Designing a nanobody against a DNA alkylation repair protein

The target is a DNA alkylation repair protein, or possibly one domain of it: MKNTCFINNWDLVDCSAQHIVGAYLLTRNRDPIYRLARSKKIWERRISIMSTFYFIKRNEFDDTLNLSETLKQDPEDLIHKAVGWMLREIGNRNIATEETFLKIHYQDMPRTMLRYAIGKFPEDKRQAYLKGKI

The starting nanobody, numbered sequentially along its chain: QVQLQESGGGLVQAGGSLRLSCKASGIPYSINMGTWYRQAPGKERELVALILTEELRFTVDSVKGRFTISRDNVQNTVYLEMNNLKPEDTAVYYCNARFVEVRRAYWGQGTQVTVSS

Predicted complex (target, then binder):
Amino acid sequence: MKNTCFINNWDLVDCSAQHIVGAYLLTRNRDPIYRLARSKKIWERRISIMSTFYFIKRNEFDDTLNLSETLKQDPEDLIHKAVGWMLREIGNRNIATEETFLKIHYQDMPRTMLRYAIGKFPEDKRQAYLKGKI
Amino acid sequence: QVQLQESGGGLVQAGGSLRLSCKASGIPYSINMGTWYRQAPGKERELVALILTEELRFTVDSVKGRFTISRDNVQNTVYLEMNNLKPEDTAVYYCNARFVEVRRAYWGQGTQVTVSS
């Protein structure tokens, strides 16, 4: 197996999360990633949410949504971006699932997180979310 | 120069035990994620065990209950304790260590484990 996860940057963290942690947990107890989401270490919190990308690609969205609820109050911009990104990936596969979450939470999400989550929406819809008119 | 030094492999009879060590040197940071892989002749390299935190450490089903991964951050070393070894555990075992601060992962050279009947 090629291990492309060894190429630099935060890409190493994200690849390890998805292709090692997520892949391992696909058919196993996932409690460890919920504990990681409460870690004092930012990179562990990012591992928690990014590992769910492996599940999203297999149309399993519940862990991403549960972790996003926990992490929407996280103070760190890197966590806001990761959560927003994973929500967008859900929407790319099932827009109704993403929008059910967003309609409940968009007004109290960090603005960067929201911008990332709605990045693929048509412009008029993006503006409606950003302006609080949903 | 970053190096991962693996040790502890060898020949052991079925039912025996070995402890593999993987020590990182040449880097001022602790290992963030440690993994052990193995590759038997004619097979693809496969994950055996992973440690990220004390609470996120696990082994694959084929070695569950027999192998334990652990880490010593002071010694910058990842361990694989292997108990009740079976002939099918025969393989070259490779350590991989990931360091967030430099955004790099490193491989050990591999250590042979041979379990005789």
């Amino acid at each position: 197996m090629k291990n492309t996860c060894f190429i630099n940057n935060w890409d190493l963290v994200d690849c390890s999360a998805q292709h090692i942690v997520g892949a391992y947990l696909l058919t196993r107890n996932r409690d460890p990633i919920y504990r990681l989401a409460r870690s004092k270490k930012i990179w562990e919190r990012r591992i928690s949410i990014m590992s769910t990308f492996y599940f999203i690609k297999r149309n399993e969205f519940d862990d991403t949504l549960n972790l996003s609820e926990t992490l929407k109050q996280d103070p760190e911009d890197l966590i806001h971006k990761a959560v927003g990104w994973m929500l967008r990936e859900i929407g790319n596969r099932n827009i109704a699932t993403e929008e059910t979450f967003l309609k409940i939470h968009y007004q109290d999400m960090p603005r960067t997180m929201l911008r990332y989550a709605i990045g693929k929406f048509p412009e008029d819809k993006r503006q409606a979310y950003l302006k609080g008119k949903i | 120069q970053v190096q991962l030094q693996e040790s502890g492999g060898g020949l052991v009879q079925a039912g025996g035990s070995l402890r593999l060590s993987c020590k990182a040197s040449g880097i001022p940071y602790s290992i963030n994620m440690g993994t052990w892989y193995r590759q038997a002749p004619g097979k693809e390299r496969e994950l055996v065990a992973l440690i990220l935190t004390e609470e996120l450490r696990f082994t694959v089903d084929s070695v569950k209950g027999r192998f334990t991964i652990s880490r010593d951050n002071v010694q910058n070393t990842v361990y694989l304790e292997m108990n009740n070894l079976k002939p099918e555990d025969t393989a070259v075992y490779y350590c991989n260590a990931r360091f967030v601060e430099v955004r790099r992962a490193y491989w050990g050279q591999g250590t042979q484990v041979t379990v005789s009947s």

All structures and binding changes here are computational predictions, with no measurement to confirm them.

The first step makes the substitutions L50G, T53Y and R103V. In the starting template, the binder's Leu50 packs against target Ile20, while Thr53 grazes target Leu36 and Glu44, and Arg103 grazes target Asn9 and Leu12. The variant shows far poorer predicted binding. No reliable pose emerges, so the cause is unclear, though glycine would leave Ile20 without a side chain to lean on.

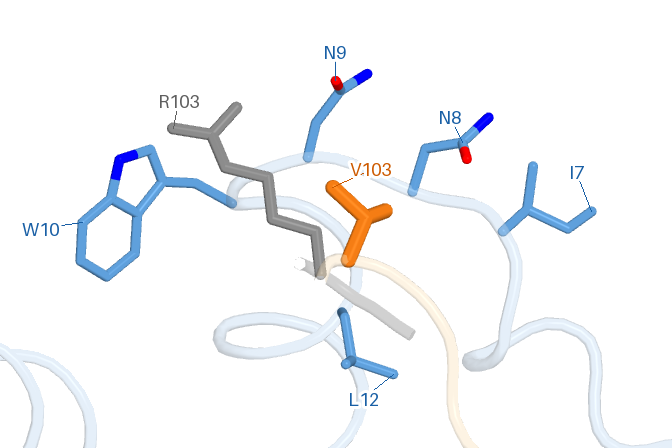
R103V laid onto the template's pose near target Asn9 and Leu12, with the old side chain gray, the new one orange and target residues blue. Each close-up shows one of several predicted models, with close polar atoms joined by dashes; the discussion ignores those that don't recur across predictions.

Next come L56I and F58Y in CDR2, where Leu56 rests on target Val21 and Pro32, and Phe58 on target Tyr24. The pair is worth a look because it severely impairs predicted binding. The model cannot place the binder with confidence. Both changes look conservative, but an earlier branch point or an added hydroxyl may be enough to upset a close fit.

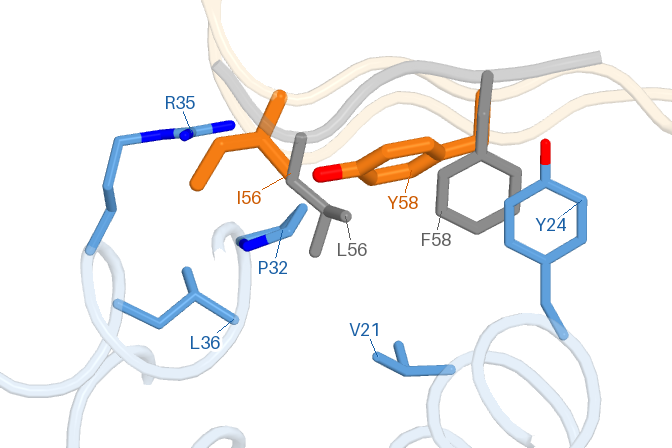
L56I and F58Y with target Val21, Tyr24 and Pro32.

N32W and F58V replace the CDR1 residue lying against target Trp43 and the ring lying against target Tyr24. With these introduced, predicted affinity falls steeply. Again there is no trustworthy pose. Tryptophan may be too bulky, or valine a poor substitute for the ring.

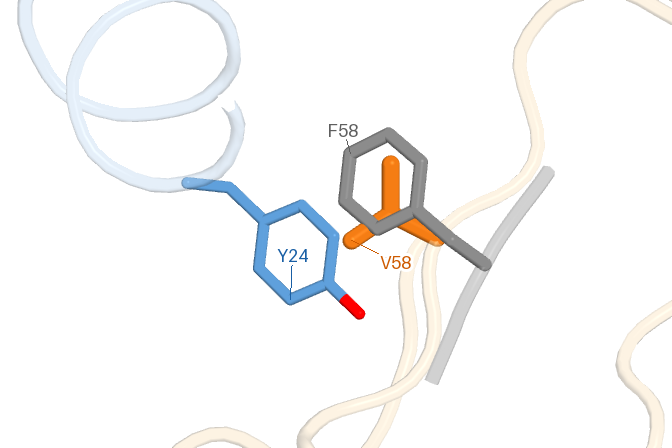
F58V beside target Tyr24.

Here E55M, F99H and R103H are examined. The old residues make only glancing contact: Glu55 with target Pro32 and Arg35, Phe99 with target Leu12, and Arg103 with target Asn9 and Leu12. Predicted binding is greatly diminished. The complex is too uncertain to read, and such light contacts do not explain the loss.

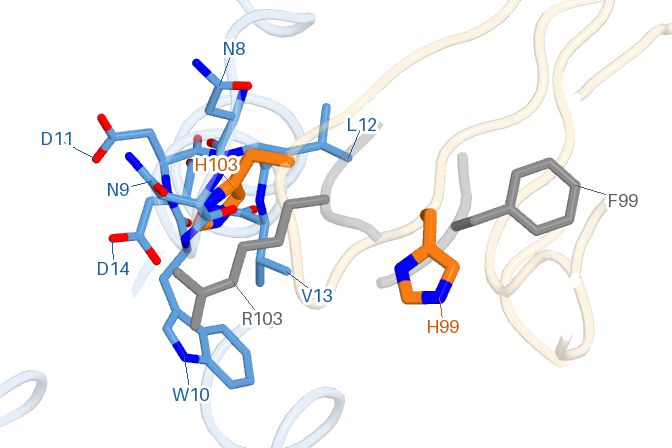
R103H and F99H laid onto the template's pose near target Asn9 and Leu12.

The next step pairs E55D with R98M. Glu55 skims target Pro32 and Arg35, while Arg98 in CDR3 packs on target Leu12 and hydrogen-bonds to Ser16. This variant shows better predicted binding and becomes the template. Asp55 forms a backbone hydrogen bond with Arg35, and Met98 keeps the Leu12 contact while giving up the bond to Ser16. An uncharged side chain may suit the greasy surroundings of Leu12, although either substitution could be responsible.

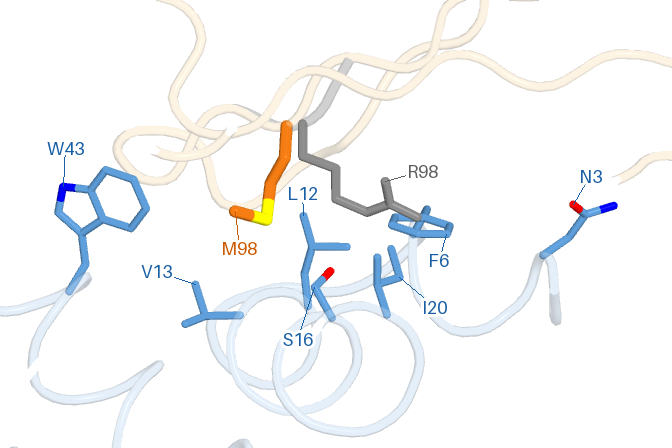
R98M with target Leu12, Val13 and Ser16.

N32F, D55Y and L56F put in aromatic rings. In the template, Asn32 only brushes target Trp43, Asp55 has its backbone bond with target Arg35, and Leu56 sits on target Pro32 and Leu36. The trio deserves attention because it greatly improves predicted binding, and it is carried forward.

The pose shifts. Phe32 now packs against target Trp43, Glu44 and Ile47, Tyr55 lies on Arg35, and Phe56 covers Val21, Leu25 and Pro32. Elsewhere, the binder's Tyr37, Met98 and Arg103 gain contact with target Phe6, Val13 and Trp43 respectively, while Thr59 loses its backbone bond with target Tyr24. The rings probably bury more of this largely hydrophobic surface, but their separate shares are unknown.

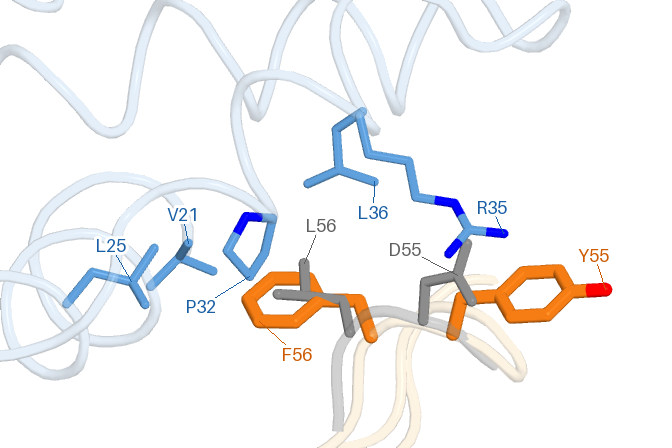
L56F and D55Y with target Val21, Leu25, Pro32 and Arg35.

Y55L and F56M exchange the rings on target Arg35 and on the Val21, Leu25 and Pro32 patch for nonaromatic side chains. With both in place, computed affinity drops sharply. Leu55 packs on target Leu36 instead of Arg35, while Met56 keeps the same partners. The binder's Thr53 gains a hydrogen bond to target Glu44 and Thr59 regains its bond, but Met33 leaves target Ser16. Hydrophobicity alone seems insufficient, and the flat shape of one or both rings may matter.

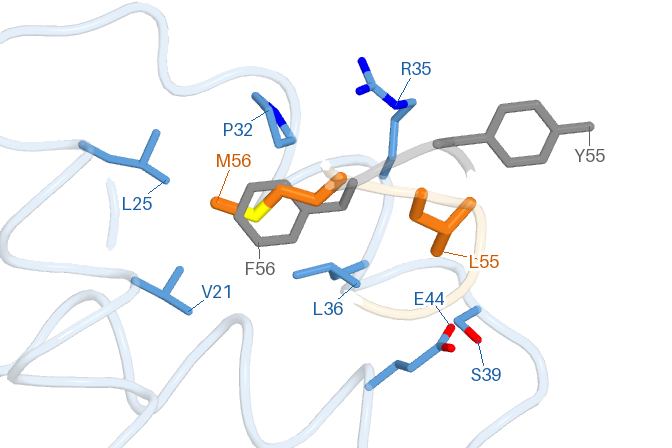
F56M and Y55L with target Val21, Leu25, Pro32, Arg35 and Leu36.

This step examines F32N, F58P and A105K. Phe32 packs on target Trp43, Glu44 and Ile47, Phe58 meets target Tyr24, and Ala105 is at the fringe of target Leu12. Modelled binding is diminished. In a shifted pose, Lys105 packs on Leu12 and hydrogen-bonds to target Ser16, and Pro58 still meets Tyr24. Asn32 retains only Trp43, however, and the binder's Met33, Tyr37 and Arg103 lose contacts. The new bond apparently cannot offset the lost packing.

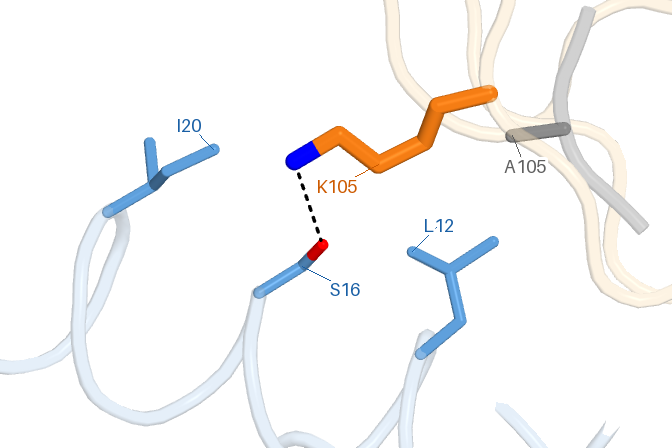
A105K with target Leu12 and Ser16.

L52M, T59F and N96M follow. Leu52 sits against target Leu36 and Ile47, whereas Thr59 and Asn96 hardly reach target Tyr24 and Phe6 respectively. The variant shows much weaker predicted binding. No dependable pose is found, so crowding by the longer or larger side chains is only a guess.

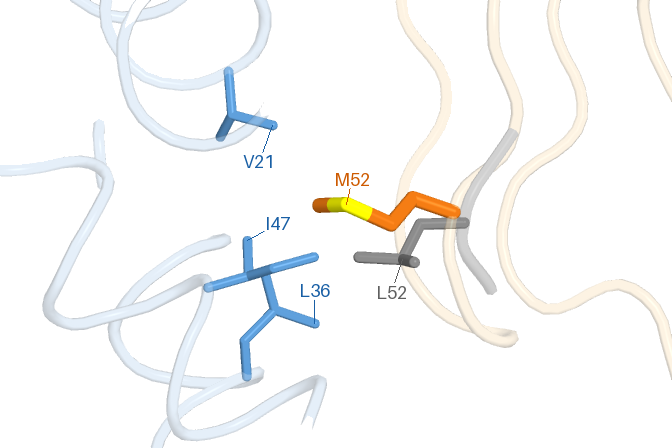
L52M laid onto the template's pose near target Leu36 and Ile47.

F32N is now paired with F58M, removing the binder's rings from the target's Trp43, Glu44 and Ile47 patch and from its Tyr24. The combination is worth a look because it impairs predicted binding. Met58 still packs on Tyr24, and the binder's Leu52 and Met98 contact Trp43 as Arg103 leaves it. Asn32 again misses Glu44 and Ile47. That suggests Phe32 is useful, though position 58 changes alongside it both times.

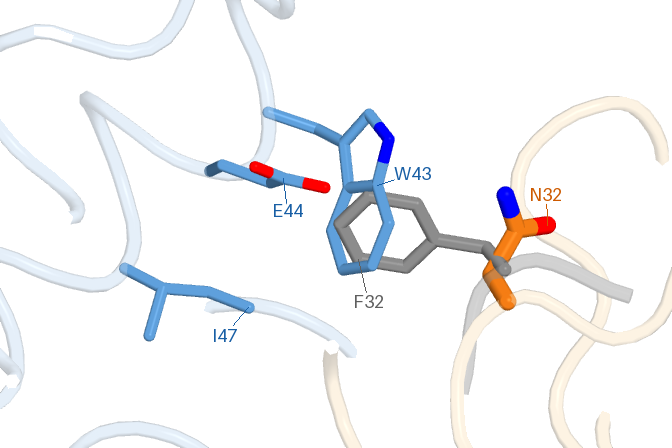
F32N with target Trp43, Glu44 and Ile47.

L52I, Y55D and F58M all lie in CDR2, where Leu52 contacts target Leu36 and Ile47, Tyr55 contacts target Arg35, and Phe58 contacts target Tyr24. With these introduced, predicted affinity falls. Ile52 and Met58 keep the same partners, and Asp55 trades packing on Arg35 for the backbone bond. Phe56 also reaches target Ile33, and Thr59 bonds to Tyr24. The contacts explain little, though the lost ring surface is a plausible cost.

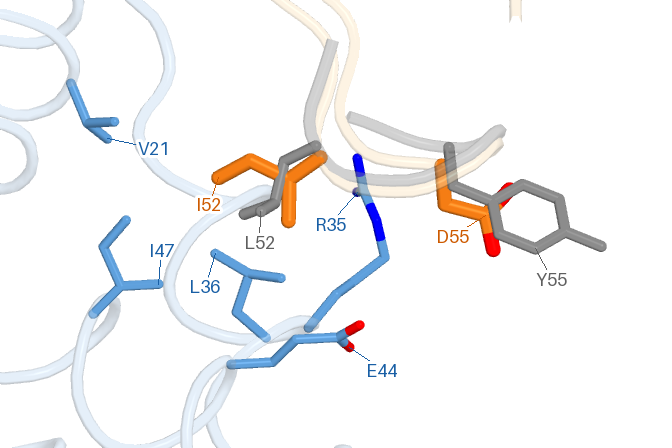
L52I and Y55D with target Arg35, Leu36 and Ile47.

Here F56Y, T59Y and N96F are tested. Phe56 occupies the target's Val21, Leu25 and Pro32 patch, while Thr59 and Asn96 just brush target Tyr24 and Phe6. Computed binding is strongly diminished. The pose shifts and Tyr56 leaves the patch for target Leu36. Phe96 packs on target Phe6 and Ile20, and Tyr59 makes a backbone bond with Tyr24, but the binder's Leu50 loses Ile20 and Tyr55 loses Arg35. The patch may reject a hydroxyl, or the other new rings may push the binder aside.

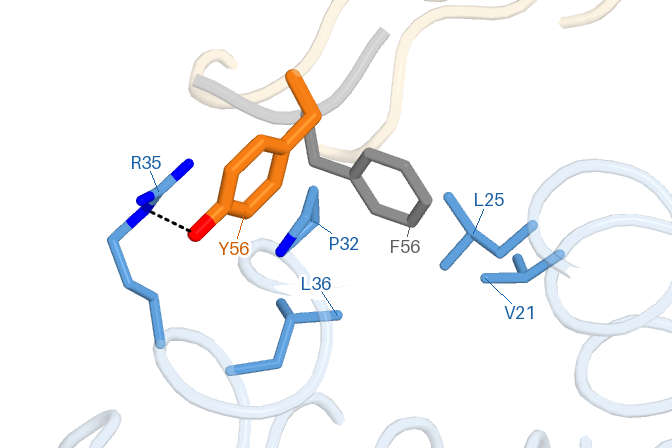
F56Y with target Val21, Leu25, Pro32 and Leu36.

M98I and R103K alter CDR3, where Met98 packs on target Leu12 and Val13, and Arg103 on target Trp10 and Trp43. The variant shows essentially unchanged predicted binding, and the template stays. Ile98 keeps only Leu12, Lys103 merely skims target Asn9 and Trp43, and the binder's Tyr37 loses target Phe6. These contacts seem fairly forgiving when hydrophobicity at 98 and charge at 103 are preserved.

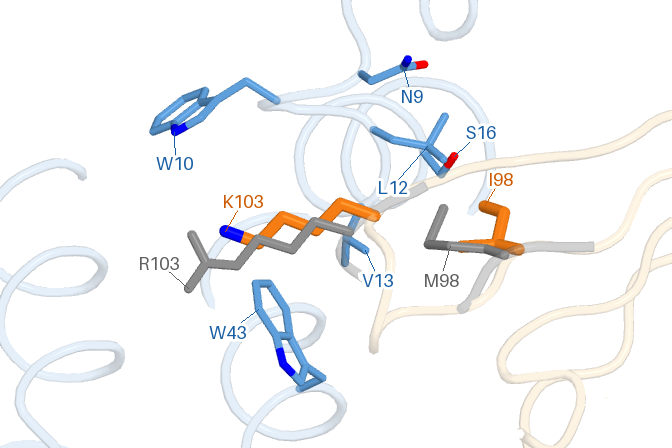
M98I and R103K with target Trp10, Leu12, Val13 and Trp43.

L52I returns with F58K, changing the binder's contacts with target Leu36 and Ile47 and with target Tyr24. The pair merits a look because it badly impairs predicted binding. No credible pose results. The earlier variant with Ile52 held a pose, so suspicion falls on the charged lysine, although the other substitutions differ too.

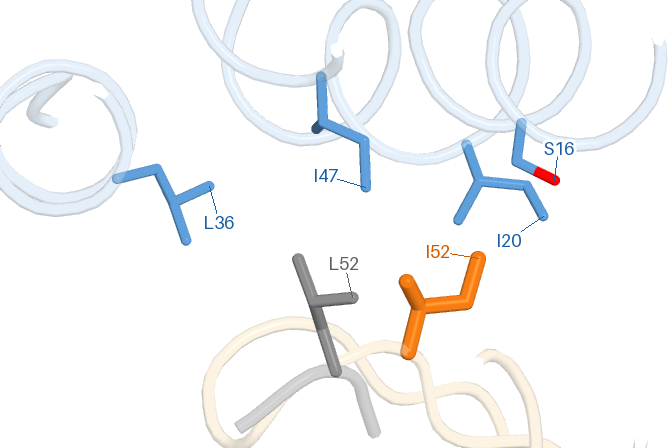
L52I near target Leu36 and Ile47.

L50N and T59D make CDR2 more polar. Leu50 packs on target Ile20, and Thr59 lightly touches target Tyr24. With these introduced, predicted affinity rises, and the variant becomes the template. Asn50 still packs on Ile20 and Asp59 stays peripheral, but the binder's Leu47 and Phe58 now reach Ile20, and Phe56 reaches Tyr24. A more compact residue at 50 may let its neighbours close in, though neither substitution is tested alone.

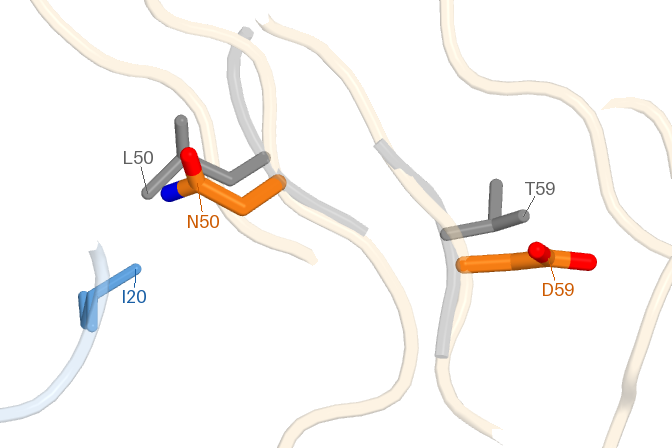
L50N and T59D near target Ile20.

This template is the best design overall, predicted to bind far better than the start and with a confidently modelled interface. It carries N32F, L50N, E55Y, L56F, T59D and R98M: QVQLQESGGGLVQAGGSLRLSCKASGIPYSIFMGTWYRQAPGKERELVANILTEYFRFDVDSVKGRFTISRDNVQNTVYLEMNNLKPEDTAVYYCNAMFVEVRRAYWGQGTQVTVSS

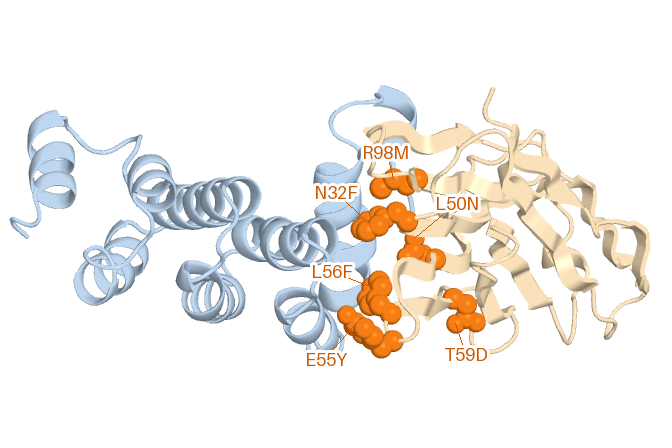
The final complex, with the target pale blue, the binder pale orange and side chains that differ from the start as orange spheres.

The predictions favor a binder that covers this target's helical face with rings: Phe32 against target Trp43, Glu44 and Ile47, Tyr55 along Arg35 and Leu36, Phe56 on Val21, Tyr24, Leu25 and Pro32, and Phe58 on Ile20 and Tyr24. Between them, they favor keeping Leu52 against target Leu36 and Ile47, with a compact side chain at 50 beside Ile20. Position 98 suits methionine or isoleucine against target Leu12. In the final model, the binder's Tyr37, Asn96, Ala105 and Trp107 surround target Phe6, while Asp61 and Arg103 form salt bridges with target Arg28 and Asp11.

Since substitutions always come in groups, the warnings are tentative. The predictions argue against replacing Phe58 or Leu52, swapping out the rings at 32, 55 and 56, and putting glycine at 50 or bulky residues at 59 and 96. Even a phenylalanine-to-tyrosine change, at 56 or 58, appears only in variants expected to bind far more weakly.